# Notebook: a nanobody against an ACT domain-containing protein

The target is an amino acid-binding ACT domain-containing protein from Alteromonadaceae, possibly one domain of a longer chain. ACT domains are small folds that often sense amino acids. The binder is a nanobody of 124 residues. Every structure and every outcome below is calculated; nothing here has been measured.

Target sequence: MTHTINLIAQSRPETMERVLRVVRHRGFALNAVEMKNCDQSNTVNIQLTVSGERPISNLEHQLKKLYDVTELELNSALSQSAVAMNA

Starting nanobody, the first parent sequence: QVQLQESGGGLVQAGGSLRLSCTVSGRTSGYLYEGWFRQAAGKGREFVAAMFLDFGTTYHTDSVKGRFTISKDSAKNTMYLQMNSLKPEDTAVYYCAHLRSLGGRRDESRYVNWGQGTQVTVSS

The two are predicted to dock like this:
Amino acid sequence: MTHTINLIAQSRPETMERVLRVVRHRGFALNAVEMKNCDQSNTVNIQLTVSGERPISNLEHQLKKLYDVTELELNSALSQSAVAMNA
Amino acid sequence: QVQLQESGGGLVQAGGSLRLSCTVSGRTSGYLYEGWFRQAAGKGREFVAAMFLDFGTTYHTDSVKGRFTISKDSAKNTMYLQMNSLKPEDTAVYYCAHLRSLGGRRDESRYVNWGQGTQVTVSS
Repeated sequence: MTHTINLIAQSRPETMERVLRVVRHRGFALNAVEMKNCDQSNTVNIQLTVSGERPISNLEHQLKKLYDVTELELNSALSQSAVAMNA
Repeated sequence: QVQLQESGGGLVQAGGSLRLSCTVSGRTSGYLYEGWFRQAAGKGREFVAAMFLDFGTTYHTDSVKGRFTISKDSAKNTMYLQMNSLKPEDTAVYYCAHLRSLGGRRDESRYVNWGQGTQVTVSS
């Protein structure tokens, strides 16, 4: 099952390393990573594409706990088949 | 500051196709999504599709999935909505707009920089 996670975080040297460590620790396969710094706000936009059979909420909750992460948005392939649950 | 302008609307028979354009003028940094909404006569604006600008990831509402495709030509600062297999129910004014935050992709009240709209009319 494939999930896309969008993050906004503070742009620090260790931010990406911490994000990736959480993904590995929660046992998700990392299929793709995109990142782009925003110099104006000293933030970084990160898009993770991950796959796995474990509940994605475990990964989502741990990523939200990271001090540097300020916003997070989850999109799952299953959210399309779960019509009318949320947008 | 930033202006969006839609074009490409018109009259088309059911089953036909149109490609809408949304051209951006002005500074575009700081926006996360560029989205399409539509408003049928007597109804509110409803979400159609959006693109996460930095990475090109696209999202569509269920009623248009498989029929509409959103894309962008970054060199021209132009987003496209390719609309195939059009139905009379797709008749509406189509608008493009920007979103600055995560978590509100379908929420029209969160969007800014609305264009003036382009009319799409699908006859049966």

The site lies mostly on target strands. Nonpolar Leu7, Ile8, Met35, Ile46 and Leu72 sit among charged Glu34, Lys36, Glu71 and Glu73, with polar Asn6, Asn45, Gln47 and Asn75 nearby. In the starting model, the nanobody's Leu102 (CDR3) covers Asn6 to Ile8 and Glu71 to Glu73, while its Phe55 (CDR2) covers Glu34 to Lys36 and Asn45 to Gln47. Its Asp54 pairs with Lys36, and its Arg105 with Glu73.

All mutations are in the nanobody. Each mutant is compared with the current parent sequence and replaces it only if it is predicted to be better.

## Alanine in place of Leu102

This mutation is computed to be strongly unfavorable. Leu102, in CDR3, touches target residues Asn6, Leu7, Ile8, Glu71, Leu72 and Glu73, and its backbone hydrogen-bonds to Glu71. The mutant has no reliable modelled placement. Alanine's much smaller side chain probably cannot fill the same nonpolar contact.

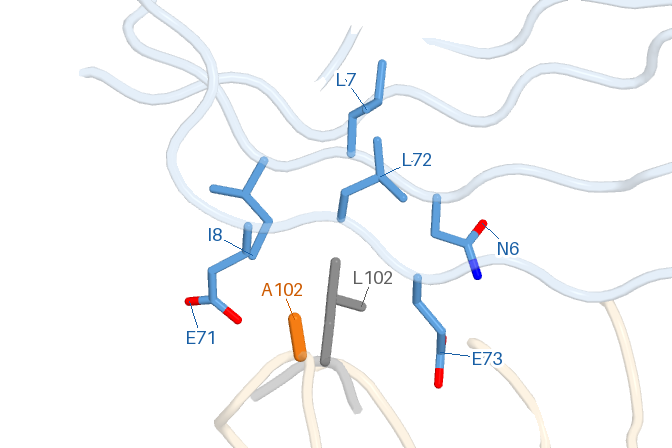
Alanine (orange) in place of Leu102 (gray), laid onto the earlier design's pose, near target residues Asn6, Leu7, Ile8, Glu71, Leu72 and Glu73 (blue). The close-ups each come from a single predicted structure, whose polar contacts are dashed; a bond that most other predictions lack is treated as absent in the text.

## Histidine in place of Tyr59

Here the computation sees essentially no change, and the parent sequence stays. Tyr59, in CDR2, rests against target Asn75, and histidine does the same in a slightly rearranged complex. Both side chains are aromatic rings with polar character, which may be why they are interchangeable here.

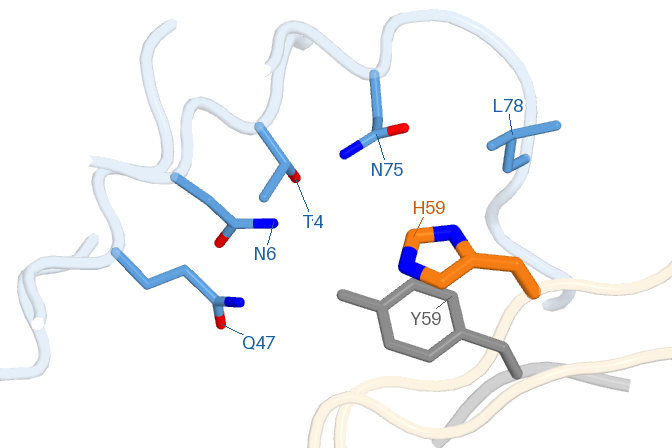
Histidine in place of Tyr59, with target residues Thr4, Asn6, Gln47, Asn75 and Leu78.

## Isoleucine, arginine and tyrosine in place of Leu102, Gly103 and Gly104

The triple mutant carries a large predicted loss. In the parent, Leu102 makes its broad CDR3 contact, the backbone of Gly103 hydrogen-bonds to target Glu73, and Gly104 has no lasting contact. The mutant's pose is too uncertain to read. Two glycines gain bulky side chains at once, which may disturb the loop, but the three mutations cannot be separated.

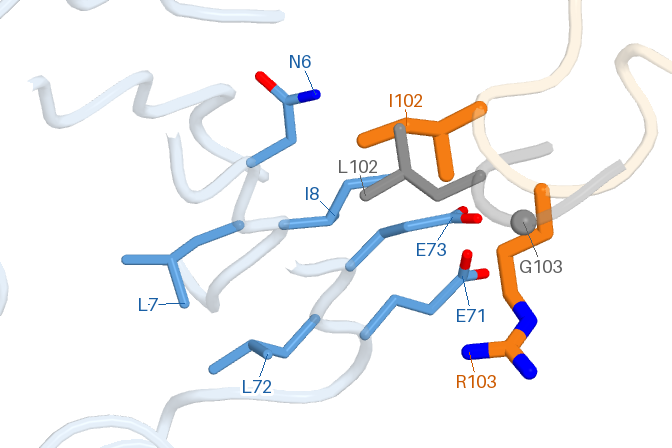
Isoleucine in place of Leu102 and arginine in place of Gly103, with target residues Asn6, Leu7, Ile8, Glu71, Leu72 and Glu73.

## Phenylalanine in place of Leu32

Phenylalanine is computed to be unfavorable. Leu32, in CDR1, lies against target Ile8. Phenylalanine is also nonpolar, though larger and aromatic, and the model does not place this mutant with confidence. The contacts therefore leave the loss unexplained.

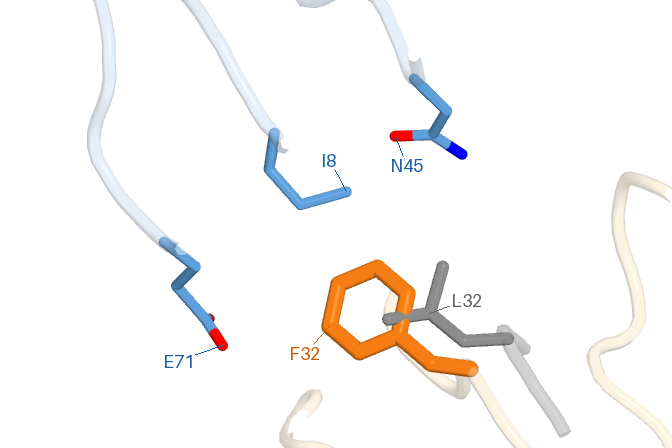
Phenylalanine in place of Leu32, with target residues Ile8, Asn45 and Glu71.

## Isoleucine in place of Leu102 with lysine in place of Arg105

A predicted loss follows from this pair. Arg105, in CDR3, forms a salt bridge with target Glu73 and a hydrogen bond to Asn75, beside the nonpolar contact of Leu102. Both mutations are conservative: one aliphatic side chain for another, one positive charge for another. With no dependable pose for the mutant, the modelled contacts offer no reason.

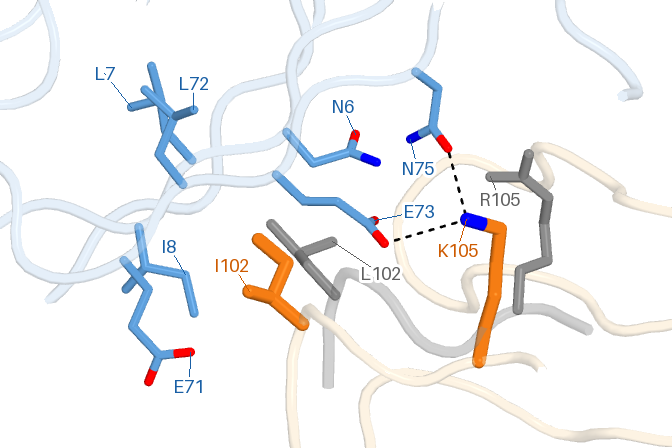
Isoleucine in place of Leu102 and lysine in place of Arg105, with target residues Asn6, Leu7, Ile8, Glu71, Leu72, Glu73 and Asn75.

## Serine in place of Phe52 with arginine in place of Gly103

This double mutant is a predicted gain and becomes the parent sequence. Phe52, in CDR2, only grazes target Asn6 and Gln47, and Ser52 makes no lasting contact. Arg103 lies against Glu73, and its backbone hydrogen-bonds to Glu71 instead of Glu73. The complex shifts: Ser101 gains a hydrogen bond to Glu71, while Tyr33 loses those to Asn6 and Glu73. Arginine's positive charge plausibly suits this acidic patch, although it also comes near target Lys64, which has the same charge. The share of each mutation is unknown.

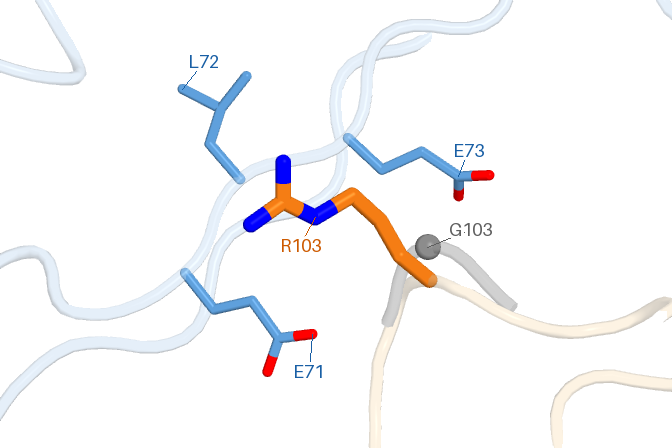
Arginine in place of Gly103, with target residues Glu71, Leu72 and Glu73.

## Threonine, isoleucine and lysine in place of Glu34, Leu102 and Arg105

Against the new parent, this triple mutant is computed to be favorable, and it is carried forward. The nanobody's own Glu34, in CDR1, has no lasting target contact, and neither does Thr34. Ile102 keeps the contacts of Leu102 and adds target Glu73. Lys105 keeps the salt bridge with Glu73 but not the hydrogen bond to Asn75. The isoleucine and lysine pair lost in the starting sequence, so the background seems to matter; whether Thr34 or the earlier mutations make the difference is not isolated.

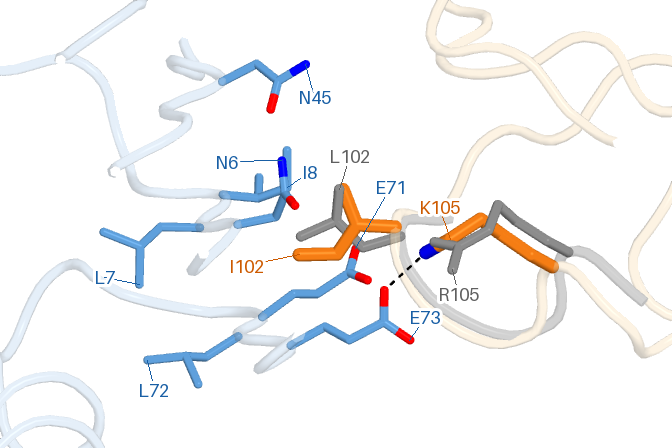
Isoleucine in place of Leu102 and lysine in place of Arg105, with target residues Asn6, Leu7, Ile8, Asn45, Glu71, Leu72 and Glu73.

## Arginine, tryptophan and phenylalanine in place of Leu32, Phe55 and Ile102

The prediction is a large loss, and the parent sequence stands. These three positions hold most of the nonpolar contact: Leu32 on target Ile8, Phe55 across Glu34 to Lys36 and Asn45 to Gln47, and Ile102 across Asn6 to Ile8 and Glu71 to Glu73. No trustworthy pose emerges. Bulkier rings at 55 and 102 and a charge beside Ile8 may all fit poorly, but the blame cannot be divided.

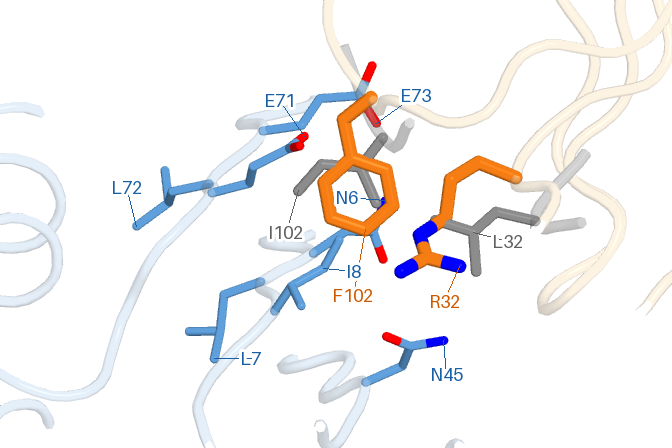
Phenylalanine in place of Ile102 and arginine in place of Leu32, with target residues Asn6, Leu7, Ile8, Asn45, Glu71, Leu72 and Glu73.

## Leucine in place of Phe55

Alone, this mutation is computed to be strongly unfavorable. Phe55, in CDR2, lies over target Glu34, Met35, Lys36, Asn45, Ile46 and Gln47; the leucine mutant has no settled placement. Leucine is nonpolar too, so the missing aromatic ring is the likely cost.

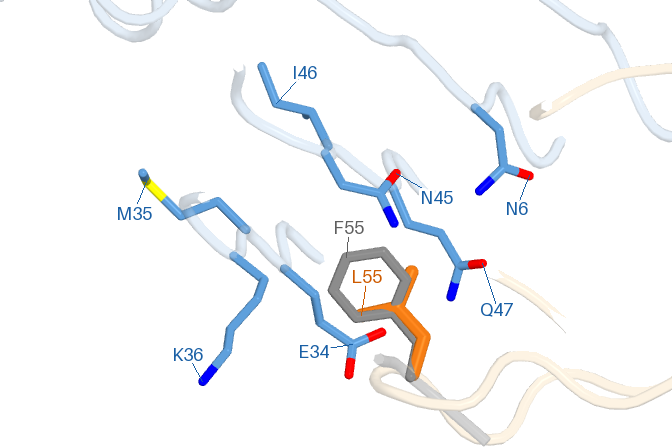
Leucine in place of Phe55, laid onto the earlier design's pose, with target residues Asn6, Glu34, Met35, Lys36, Asn45, Ile46 and Gln47.

## Isoleucine, serine and phenylalanine in place of Phe55, Gly56 and Tyr59

Again the predicted loss is large. Phe55 makes the broad contact just described, whereas Gly56 only brushes target Val83 and Tyr59 lightly meets Asn6, Gln47, Asn75 and Ser79. The mutant's contacts cannot be read with confidence. Losing the ring at 55 is a plausible cause, unproven in this company.

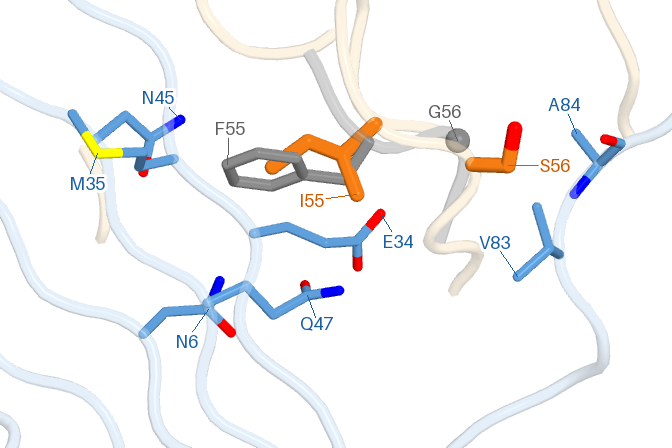
Isoleucine in place of Phe55 and serine in place of Gly56, laid onto the earlier design's pose, with target residues Asn6, Glu34, Met35, Asn45, Gln47, Val83 and Ala84.

## Threonine in place of Tyr33 with asparagine in place of Asp54

This pair is also a large predicted loss. Tyr33, in CDR1, has only a light touch on target Asn6; Asp54, in CDR2, lies against Lys36 and hydrogen-bonds to Asn45. The mutant lacks a firm pose. Removing the negative charge facing Lys36 may contribute, but Thr33 is not ruled out.

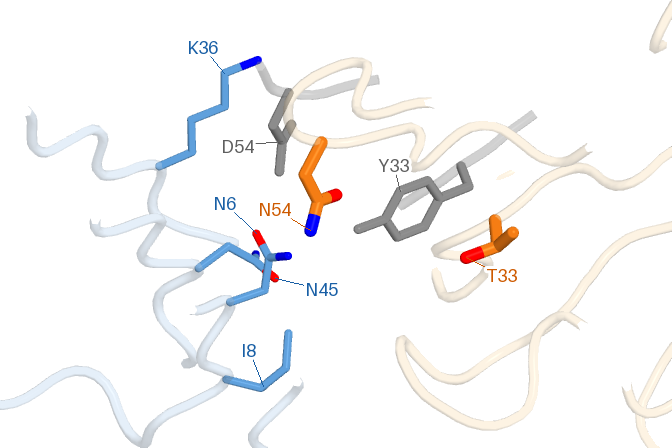
Asparagine in place of Asp54 and threonine in place of Tyr33, with target residues Asn6, Ile8, Lys36 and Asn45.

## Glutamine in place of Asp54 with asparagine in place of Arg103

Together these mutations are computed to be strongly unfavorable, even though much contact survives. Gln54 still meets target Lys36 and hydrogen-bonds to Asn45, Asn103 grazes Glu71 to Glu73, and Tyr59 gains a hydrogen bond to Asn6. What disappears is charge: a negative one beside Lys36 and a positive one near the acidic strand. That is a likely reason, shared between the two.

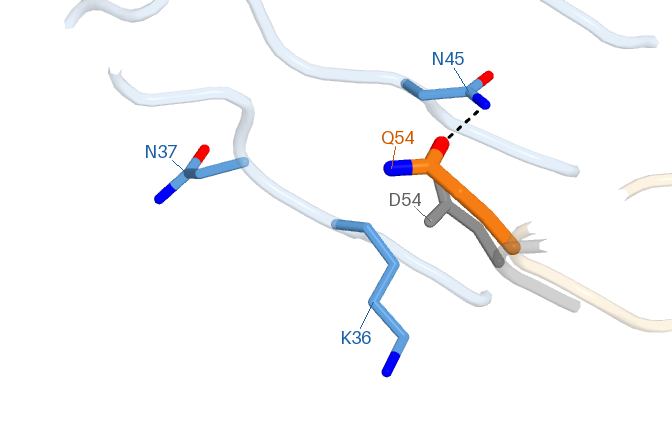
Glutamine in place of Asp54, with target residues Lys36, Asn37 and Asn45.

## Leucine in place of Ser29 with phenylalanine in place of Tyr59

The double mutant shows a predicted loss. Leu29, in CDR1, lies more firmly on target Gln40 than Ser29 does, and Phe59 rests on Asn75 and Gln80. More contact thus does not bring a better prediction. Both mutations put nonpolar side chains against polar residues, a plausible mismatch.

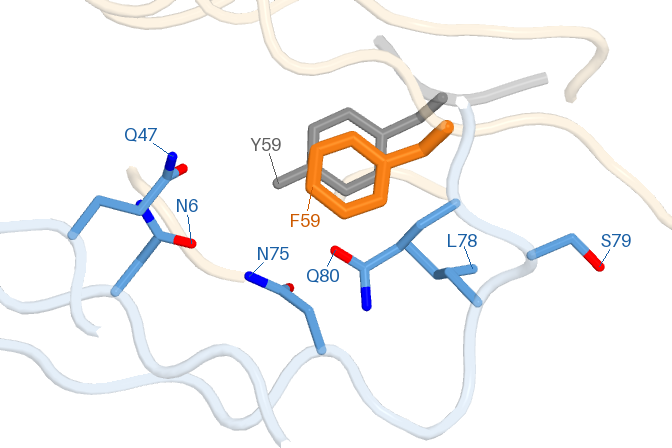
Phenylalanine in place of Tyr59, with target residues Asn6, Gln47, Asn75, Leu78, Ser79 and Gln80.

## Tyrosine in place of Leu32

Tyrosine is computed to be favorable, and this mutant becomes the parent sequence. Leu32 touches only target Ile8; Tyr32 reaches both Ile8 and Asn45. As the pose shifts, Arg103 moves out of its unfavorable proximity to Lys64, settles on Leu72 and Glu73, and forms a salt bridge with Glu73. A side chain both aromatic and polar plausibly suits a nonpolar residue next to a polar one.

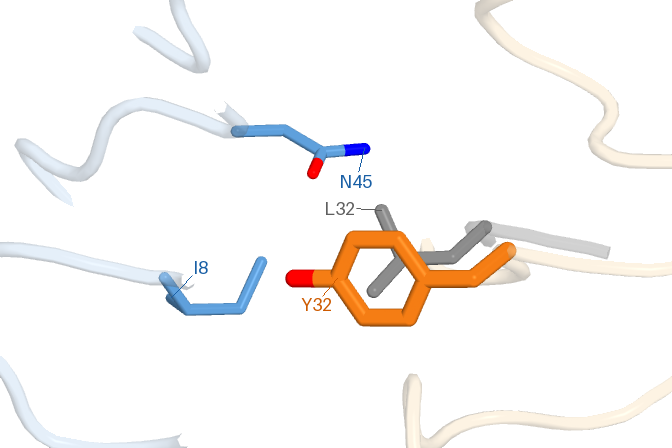
Tyrosine in place of Leu32, with target residues Ile8 and Asn45.

## Asparagine in place of Asp54

On its own, this mutation gives a predicted loss. Asn54 keeps the contact with target Lys36 and the hydrogen bond to Asn45, but the complex shifts and Arg103 loses its salt bridge with Glu73. Asparagine is neutral, so weaker attraction to Lys36 is a reasonable inference.

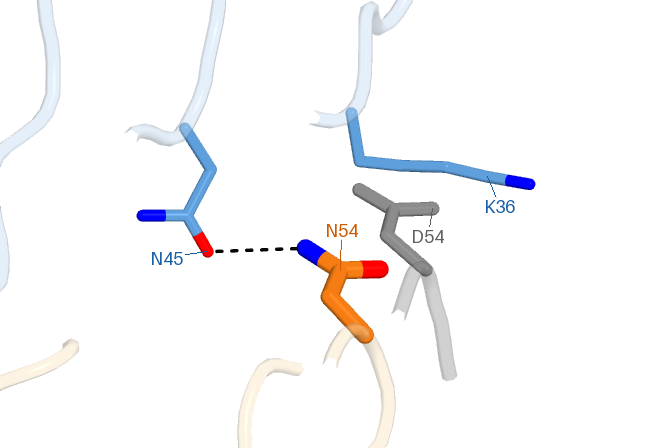
Asparagine in place of Asp54, with target residues Lys36 and Asn45.

## Valine in place of Ile102

Valine, too, is computed to be unfavorable. It keeps the backbone hydrogen bond to target Glu71 and the contacts with Asn6 and Ile8, but drops Leu7, Leu72 and Glu73. Elsewhere, Phe55 leaves Ile46 and Arg103 loses its salt bridge, while Asp54 gains one with Lys36 and the backbone of Gly104 bonds to Glu73. The shorter side chain probably covers too little.

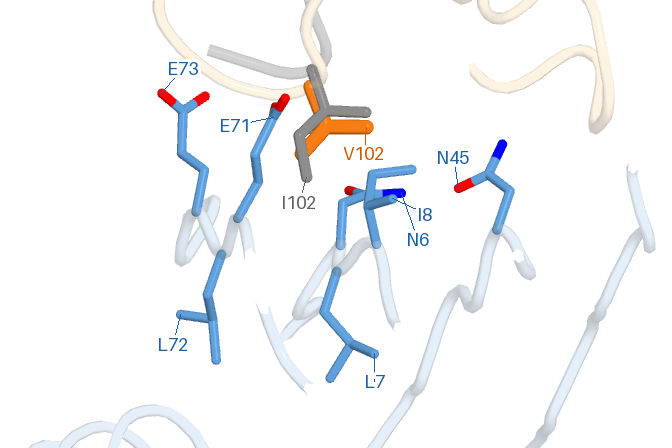
Valine in place of Ile102, with target residues Asn6, Leu7, Ile8, Asn45, Glu71, Leu72 and Glu73.

## Phenylalanine, tyrosine and aspartate in place of Tyr32, Phe55 and Ser101

A large loss is predicted for this trio. In the parent, Tyr32 meets target Ile8 and Asn45, Phe55 makes its wide CDR2 contact, and Ser101 hydrogen-bonds to Glu71. The mutant's pose is unreliable. Asp101 would bring a negative charge toward acidic Glu71, a likely problem, though not an isolated one.

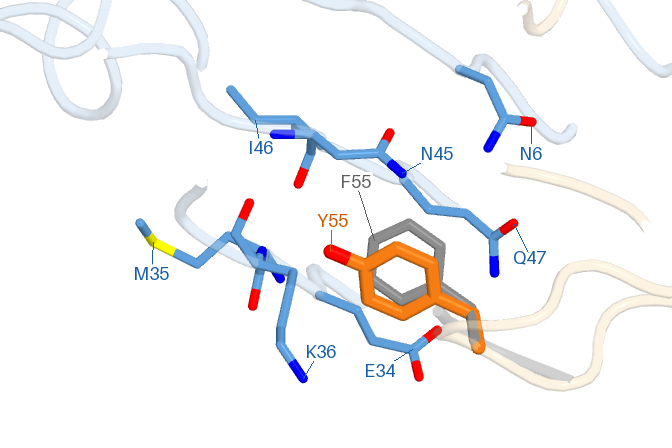
Tyrosine in place of Phe55, laid onto the earlier design's pose, with target residues Asn6, Glu34, Met35, Lys36, Asn45, Ile46 and Gln47.

## Phenylalanine, leucine and threonine in place of Tyr32, Ile102 and Arg103

This combination is computed to be strongly unfavorable, and the parent sequence remains. Phe32 still touches target Ile8 and Asn45, and Leu102 loses only Glu73 from its contacts. Thr103 rests on Glu73 without the salt bridge, while Tyr33 gains a hydrogen bond there. The lost positive charge is the clearest change, but the effects remain entangled.

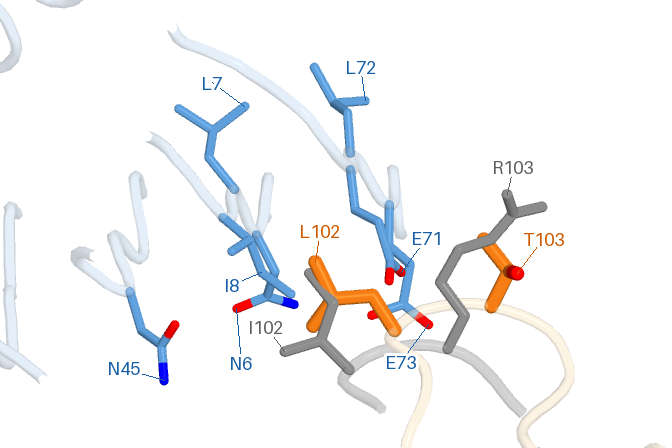
Leucine in place of Ile102 and threonine in place of Arg103, with target residues Asn6, Leu7, Ile8, Asn45, Glu71, Leu72 and Glu73.

## The best design

The best design overall is the parent sequence that took tyrosine at position 32. It also carries Thr34, Ser52, Ile102, Arg103 and Lys105, and is predicted to be far better than the start.

Final nanobody: QVQLQESGGGLVQAGGSLRLSCTVSGRTSGYYYTGWFRQAAGKGREFVAAMSLDFGTTYHTDSVKGRFTISKDSAKNTMYLQMNSLKPEDTAVYYCAHLRSIRGKRDESRYVNWGQGTQVTVSS

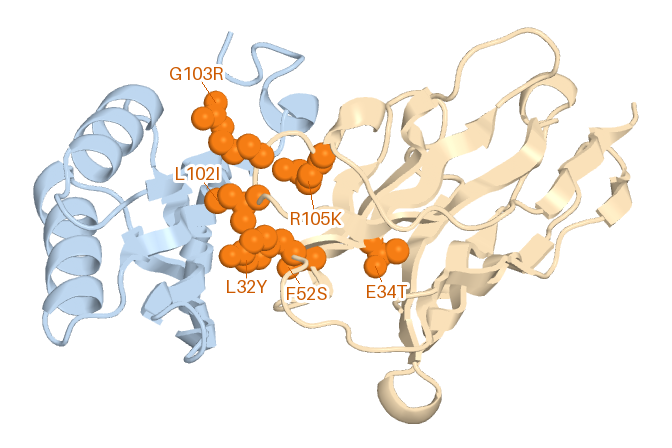
The whole final complex, with the target in pale blue, the nanobody in pale orange and the side chains that differ from the start as orange spheres.

## What this target wants from a binder

The predictions favor two nonpolar anchors. Position 55 wants phenylalanine: leucine alone loses heavily, and isoleucine, tryptophan and tyrosine appear only in losing combinations. Position 102 wants a full-sized aliphatic side chain against target Leu7, Ile8 and Leu72. Alanine and valine each lose alone. Isoleucine sits in the best design, but its edge over leucine is never isolated.

Around these anchors, charge should complement the target. Aspartate at 54 faces Lys36, and neutral asparagine loses alone. Positive side chains at 103 and 105 face Glu73; Arg103 arrives with Ser52, and its replacements fail only in company, so its own value is likely rather than shown. Arginine and lysine at 105 both make the salt bridge, with no clear winner.

Tyrosine at 32 is favored over leucine by a direct comparison, spanning Ile8 and Asn45. Phenylalanine there loses alone in the starting sequence and later in combinations. At 59, tyrosine and histidine look equivalent, while phenylalanine appears only in losing groups.

The predictions advise against shrinking the anchors, neutralizing Asp54, or adding negative charge near Glu71 and Glu73, the last resting on one combined mutant. They also caution that extra contact is not enough, and that a mutation's effect can depend on the sequence around it.